Researcher: The target is pyridoxine/pyridoxamine 5'-phosphate oxidase from Janthinobacterium sp., and the starting design is a 76-residue minibinder.

Target sequence: MSIADIRTDYTQAKLSELDTDPDPVAQFAKWFGEALRAEVPEPNAMSVSTVAANGRPSSRILLIKDFDQRGFTWFTNYESRKGQELAQNPHAALLFHWIPLEREVRIEGRVERVSSAESEQYFQSRPVKSRLSALASSQSHPVADRTALEAQYAKVEAQYGEHPPRPEHWGGYRLKPDYIEFWQGRASRLHDRIVYSLDKEGKWQRHRLQP

Starting binder: MVRRRRRGGEEWEVYPKFVFFTRRVGKTTYAKIIPRRELEGDEGKISEKELEKKIEEAAKEFAEEVEEIRREERRR

How does the binder sit?

Modeller: All structures and binding effects here are computed rather than measured. The binder's fourth strand pairs with a target strand, with backbone hydrogen bonds from Ala31 to target Phe67 and from Ile33 to target Lys65. Beside it, binder Tyr15, Phe18 and Phe20 cover a largely hydrophobic patch around target Phe32 and Leu36.

Researcher: Binder Thr29 hydrogen-bonds to target Asp23 and rests against Val25 and Ala26. What does threonine 29 to arginine do?

Modeller: It is predicted to diminish binding sharply, and no reliable binding arrangement emerges. A long, charged side chain may fit poorly against this target helix. The starting sequence remains the working design.

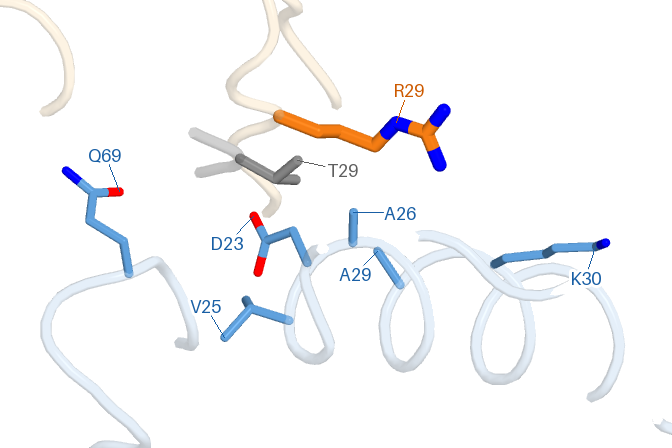
Threonine 29 to arginine near target Asp23, Val25 and Ala26, with the old side chain gray, the new one orange and target residues blue. The close-ups each come from a single predicted structure, whose polar contacts are dashed; the text goes by what most predictions agree on, which may be fewer bonds.

Researcher: What about phenylalanine 18 to glutamine with alanine 31 to valine? The ring touches target Leu36, Pro43 and Asn44, and the alanine lies against target Phe67.

Modeller: That variant is predicted to bind worse and is set aside. Its placement is uncertain. Losing the ring's hydrophobic cover is a plausible cause, but the pair doesn't separate the two effects.

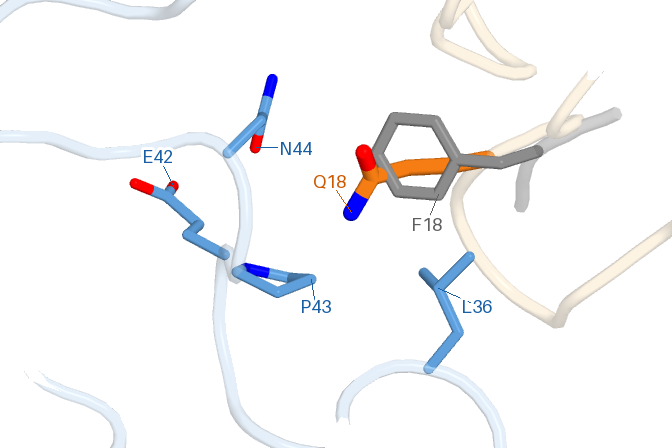
Phenylalanine 18 to glutamine beside target Leu36, Pro43 and Asn44.

Researcher: Take tyrosine 15, threonine 29 and aspartate 42, each to glutamine. On the target, the tyrosine meets Leu36 and Arg37, the threonine Asp23, Val25 and Ala26, and the aspartate hydrogen-bonds to the Lys129 backbone.

Modeller: Together they give a predicted loss, so none is kept. There is no dependable model of the new contacts, and any of the three disturbed sites could be responsible.

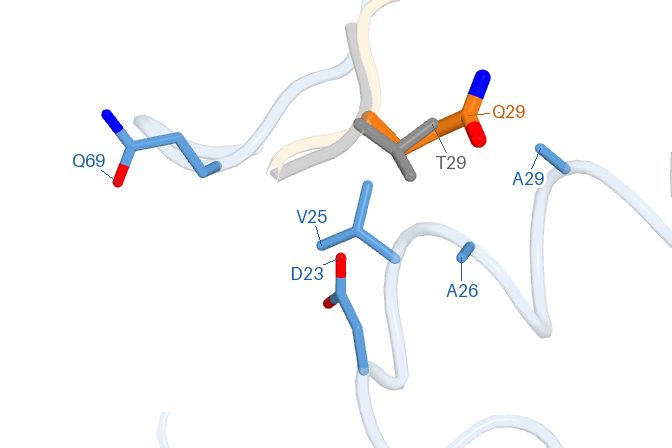
Threonine 29 to glutamine near target Asp23, Val25 and Ala26.

Researcher: And phenylalanine 18 to tyrosine, alanine 31 to valine and lysine 54 to arginine? The first two touch the target's Leu36 patch and Phe67 respectively, while the lysine has no stable partner.

Modeller: The combination is predicted to be strongly deleterious and is dropped. The binder can't be placed with confidence. Perhaps the added hydroxyl is hard to accommodate near target Pro43, though the other substitutions may contribute.

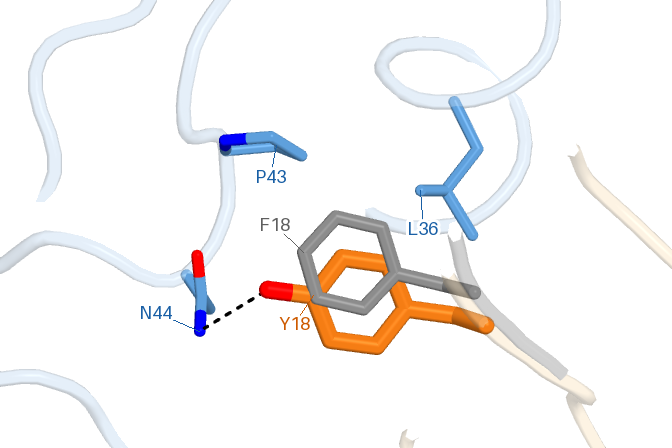
Phenylalanine 18 to tyrosine beside target Leu36, Pro43 and Asn44.

Researcher: Binder Phe20 nestles among target Ala29, Phe32, Gly33, Leu36 and Phe67, whereas binder Thr22 makes no lasting contact. How does phenylalanine 20 to methionine with threonine 22 to valine fare?

Modeller: It is predicted to be neutral, so the working design stands. Met20 still reaches target Ala29, Phe32 and Leu36, and Val22 stays uninvolved. Binder Pro16 gains contact with target Glu39, while the backbone bond to target Lys65 is among the contacts lost. A long hydrophobic side chain seems a passable stand-in for the ring.

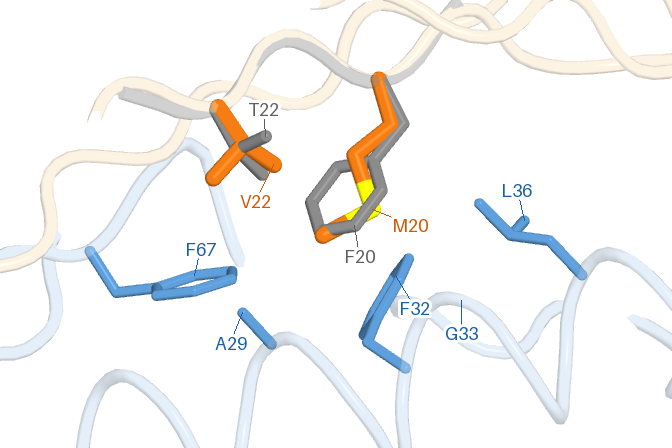
Phenylalanine 20 to methionine and threonine 22 to valine, with target Ala29, Phe32, Leu36 and Phe67.

Researcher: Suppose alanine 31 to valine comes with glutamate 73 to arginine. The alanine pairs with target Phe67, and the glutamate only grazes target Gln69 and Arg70.

Modeller: That is predicted to be harmless, but offers no advantage and isn't kept. Val31 preserves the pairing, and Arg73 hydrogen-bonds to the backbone of target Gln69. Binder Phe18 loses target Pro43, and binder Thr29 loses Asp23 and Val25, so gains and losses may cancel. Valine looks tolerable here, which points toward position 18 in the earlier losses involving it.

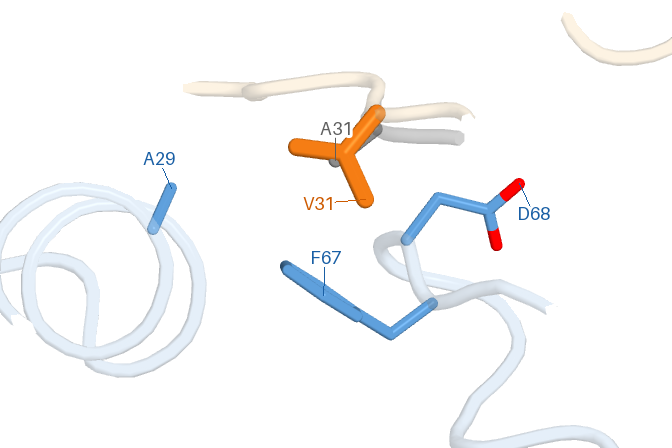
Alanine 31 to valine near target Ala29, Phe67 and Asp68.

Researcher: Binder Ile69 leans on target Arg70. What happens with isoleucine 69 to aspartate?

Modeller: Predicted binding is essentially unchanged, and isoleucine stays. Despite their opposite charges, Asp69 only brushes target Arg70, with no salt bridge. Binder Tyr30 also loses contact with target Asp68. The isoleucine's packing probably contributes little.

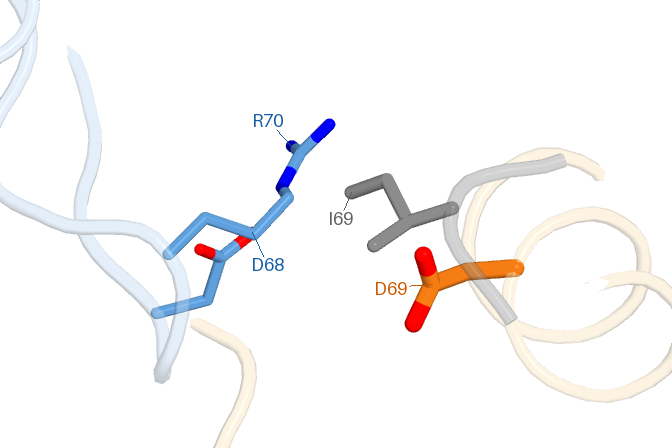
Isoleucine 69 to aspartate beside target Asp68 and Arg70.

Researcher: Consider proline 16 to arginine, phenylalanine 20 to valine and lysine 32 to histidine. The ring fills the hydrophobic patch, while the proline skims target Glu39 and the lysine skims target Lys65 and Asp66.

Modeller: This brings a large predicted loss and is discarded. No trustworthy arrangement is available to inspect. Valine may be too short to cover a surface that methionine can reach, but the other two substitutions can't be cleared.

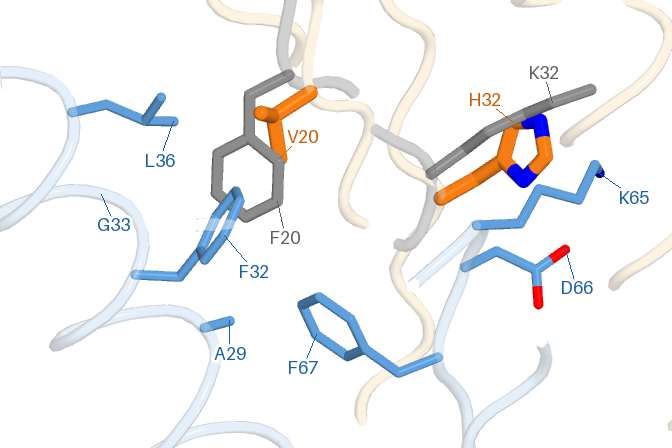
Phenylalanine 20 to valine and lysine 32 to histidine, with target Phe32, Leu36, Lys65, Asp66 and Phe67.

Researcher: What of arginine 24 to histidine, threonine 28 to serine and glutamate 38 to methionine? The arginine forms a salt bridge with target Asp21, and the threonine touches target Gln69. The glutamate has a salt bridge to target Lys65 and meets Pro127.

Modeller: The set is predicted to boost binding and becomes the working design. Met38 lies against target Arg126 and Pro127, Ser28 retains target Gln69, and His24 has no steady partner. Binder Glu65 gains a hydrogen bond to target Gln121, while binder Thr29 loses its bond to Asp23. Both salt bridges appear dispensable. Methionine's nonpolar packing may compensate, though no single substitution can take the credit.

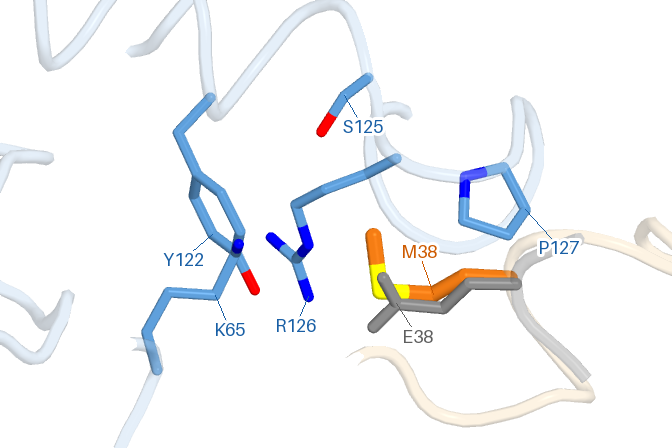
Glutamate 38 to methionine near target Lys65, Arg126 and Pro127.

Researcher: On that background, how about tryptophan 12 to tyrosine, proline 16 to glutamate and threonine 29 to isoleucine? The tryptophan has no regular contact, the proline grazes target Glu39, and the threonine sits against target Val25 and Ala26.

Modeller: They are predicted to be neutral overall and aren't carried forward. Ile29 keeps the same neighbours, and neither Tyr12 nor Glu16 engages the target steadily. A new salt bridge from binder Glu43 to target Lys129 may offset binder Phe20 losing touch with target Ala29.

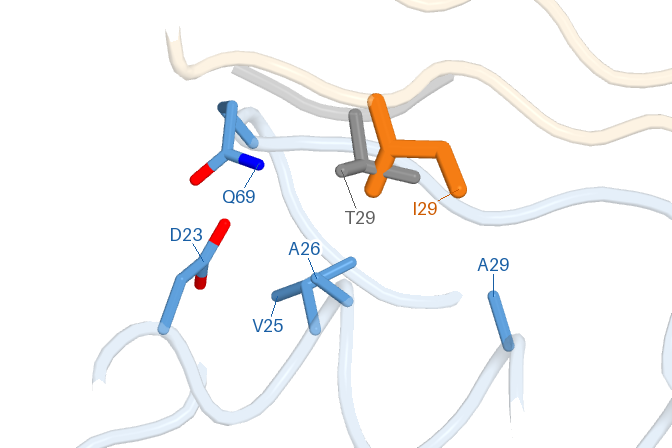
Threonine 29 to isoleucine near target Asp23, Val25 and Ala26.

Researcher: And phenylalanine 20 to tyrosine with aspartate 42 to tyrosine? The ring occupies the patch around target Phe32, and the aspartate now simply rests on target Lys129.

Modeller: The pair is predicted to be beneficial, and both enter the working design. Tyr20 keeps the packing against target Phe32, Gly33, Leu36 and Phe67 and adds a hydrogen bond to the backbone of target Ala29. Tyr42 hardly reaches Lys129. The added bond is the likelier explanation, although its effect isn't isolated.

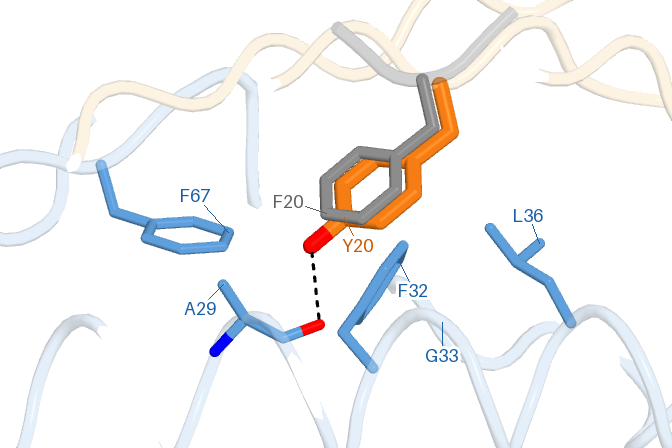
Phenylalanine 20 to tyrosine among target Ala29, Phe32, Gly33, Leu36 and Phe67.

Researcher: From there, take tyrosine 20 to tryptophan, tyrosine 42 to aspartate and glutamate 65 to lysine. Tyr20 has that backbone bond and packing, while the other two lightly touch target Lys129 and Gln121 respectively.

Modeller: This variant is predicted to bind worse, so the working design holds. Trp20 covers much the same patch but lacks the hydrogen bond, which may explain the loss. Asp42 makes only glancing contacts around target Lys129, and binder Lys65 sits near the similarly charged target Arg70.

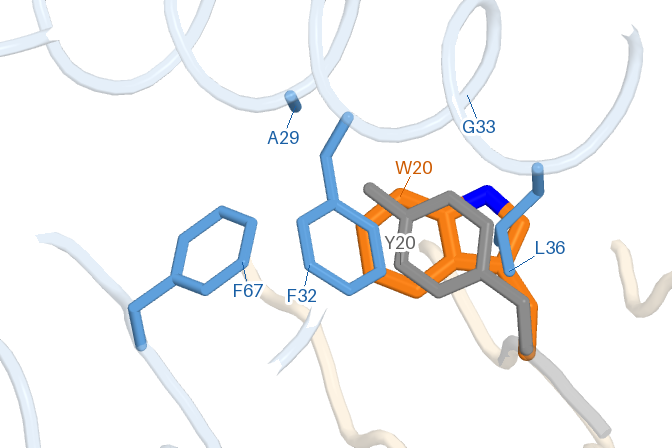
Tyrosine 20 to tryptophan among target Ala29, Phe32, Leu36 and Phe67.

Researcher: What about glutamate 68 to threonine with isoleucine 69 to tyrosine? The glutamate has no consistent contact, and the isoleucine lies on target Arg70.

Modeller: They are predicted to be harmful and are left out. Thr68 remains unengaged, while Tyr69 both touches and hydrogen-bonds to target Arg70. Binder Glu43 and Glu65 also gain packing against target Lys129 and Gln121. These contacts don't explain the loss.

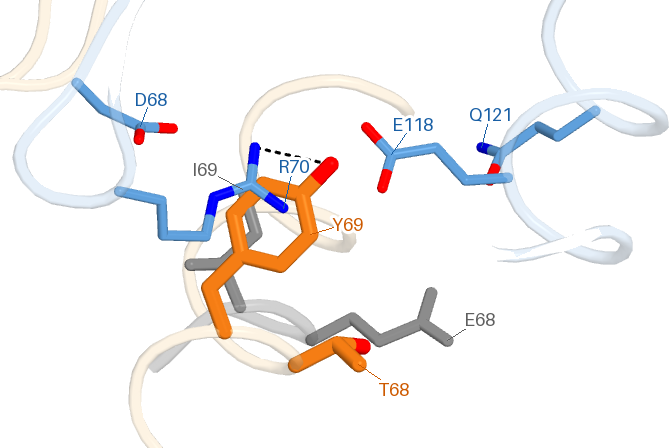
Isoleucine 69 to tyrosine and glutamate 68 to threonine, with target Asp68, Arg70, Glu118 and Gln121.

Researcher: Binder Glu65 only just reaches target Gln121. What does glutamate 65 to lysine do alone?

Modeller: It gives a predicted gain and joins the working design. The lysine hydrogen-bonds to target Gln121, which may outweigh its closeness to the positive target Arg70. This suggests that the earlier loss with this lysine comes from the substitutions at binder position 20, 42 or both.

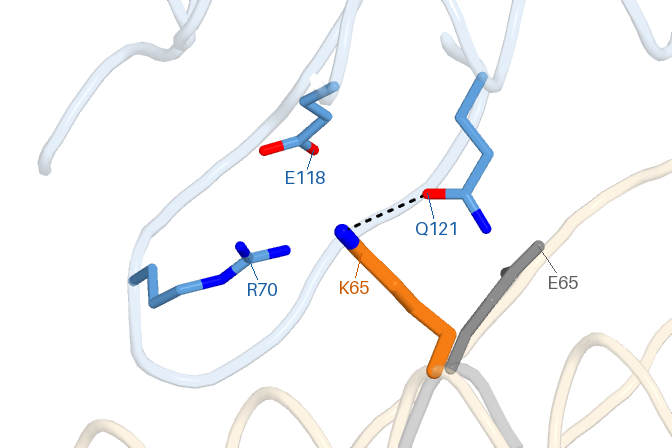
Glutamate 65 to lysine near target Arg70, Glu118 and Gln121.

Researcher: And threonine 29 to isoleucine alone? The threonine still touches target Val25 and Ala26.

Modeller: It is predicted to diminish binding, so threonine stays. Ile29 adds contact with target Ala29, binder Tyr42 meets target Pro127, and binder Glu43 forms a salt bridge with target Lys129, none of which accounts for a loss. The site may prefer a small side chain, with the cost masked earlier by the accompanying substitutions or the different background.

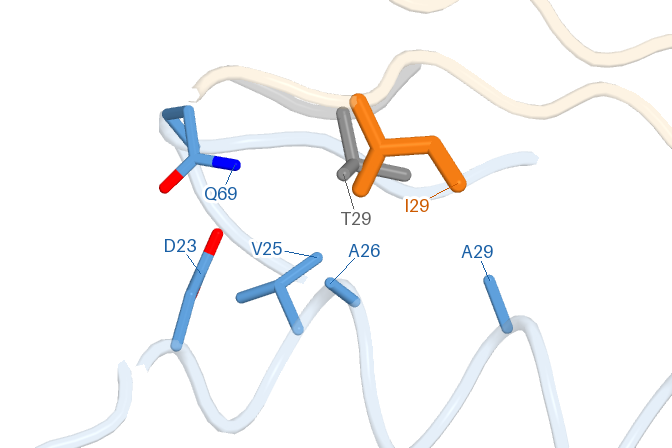
Threonine 29 to isoleucine beside target Val25, Ala26 and Ala29.

Researcher: Which design comes out best overall?

Modeller: The working design, which now carries Tyr20, His24, Ser28, Met38, Tyr42 and Lys65. It is predicted to bind far better than the start, and its interface is modelled with confidence.

Final binder: MVRRRRRGGEEWEVYPKFVYFTRHVGKSTYAKIIPRRMLEGYEGKISEKELEKKIEEAAKEFAEKVEEIRREERRR

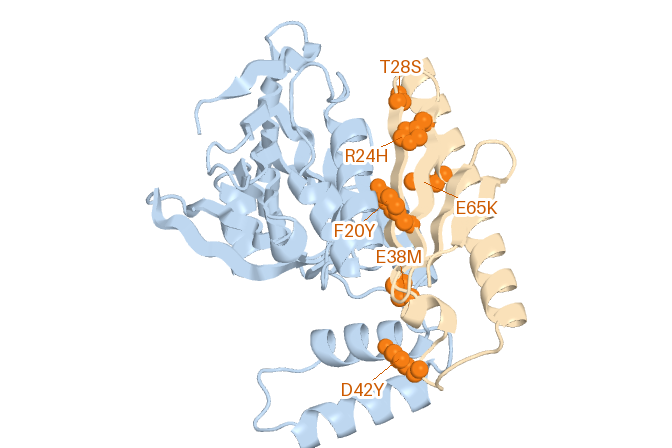
The whole final complex, with the target pale blue, the binder pale orange and side chains that differ from the start as orange spheres.

Researcher: So what does this target want from a binder?

Modeller: The predictions favor a strand that pairs with target Lys65 and Phe67 through binder positions 31 and 33, flanked by aromatic residues at 15, 18 and 20 over the target's Leu36 patch. Position 31 appears to accept alanine or valine. At 20, tyrosine offers both packing and a hydrogen bond to the target backbone, while phenylalanine and methionine seem serviceable. Phenylalanine is favored at 18 and the small threonine at 29.

Toward the edge, they favor lysine at binder 65 reaching target Gln121 and, less certainly, methionine at 38 against target Arg126 and Pro127. They argue against larger residues at 29, especially arginine. On evidence from combined substitutions only, they also disfavor glutamine or tyrosine at 18, valine or tryptophan at 20, and tyrosine at 69. Extra peripheral contacts are no dependable guide to predicted binding, so preserving the fit of the central hydrophobic patch comes first.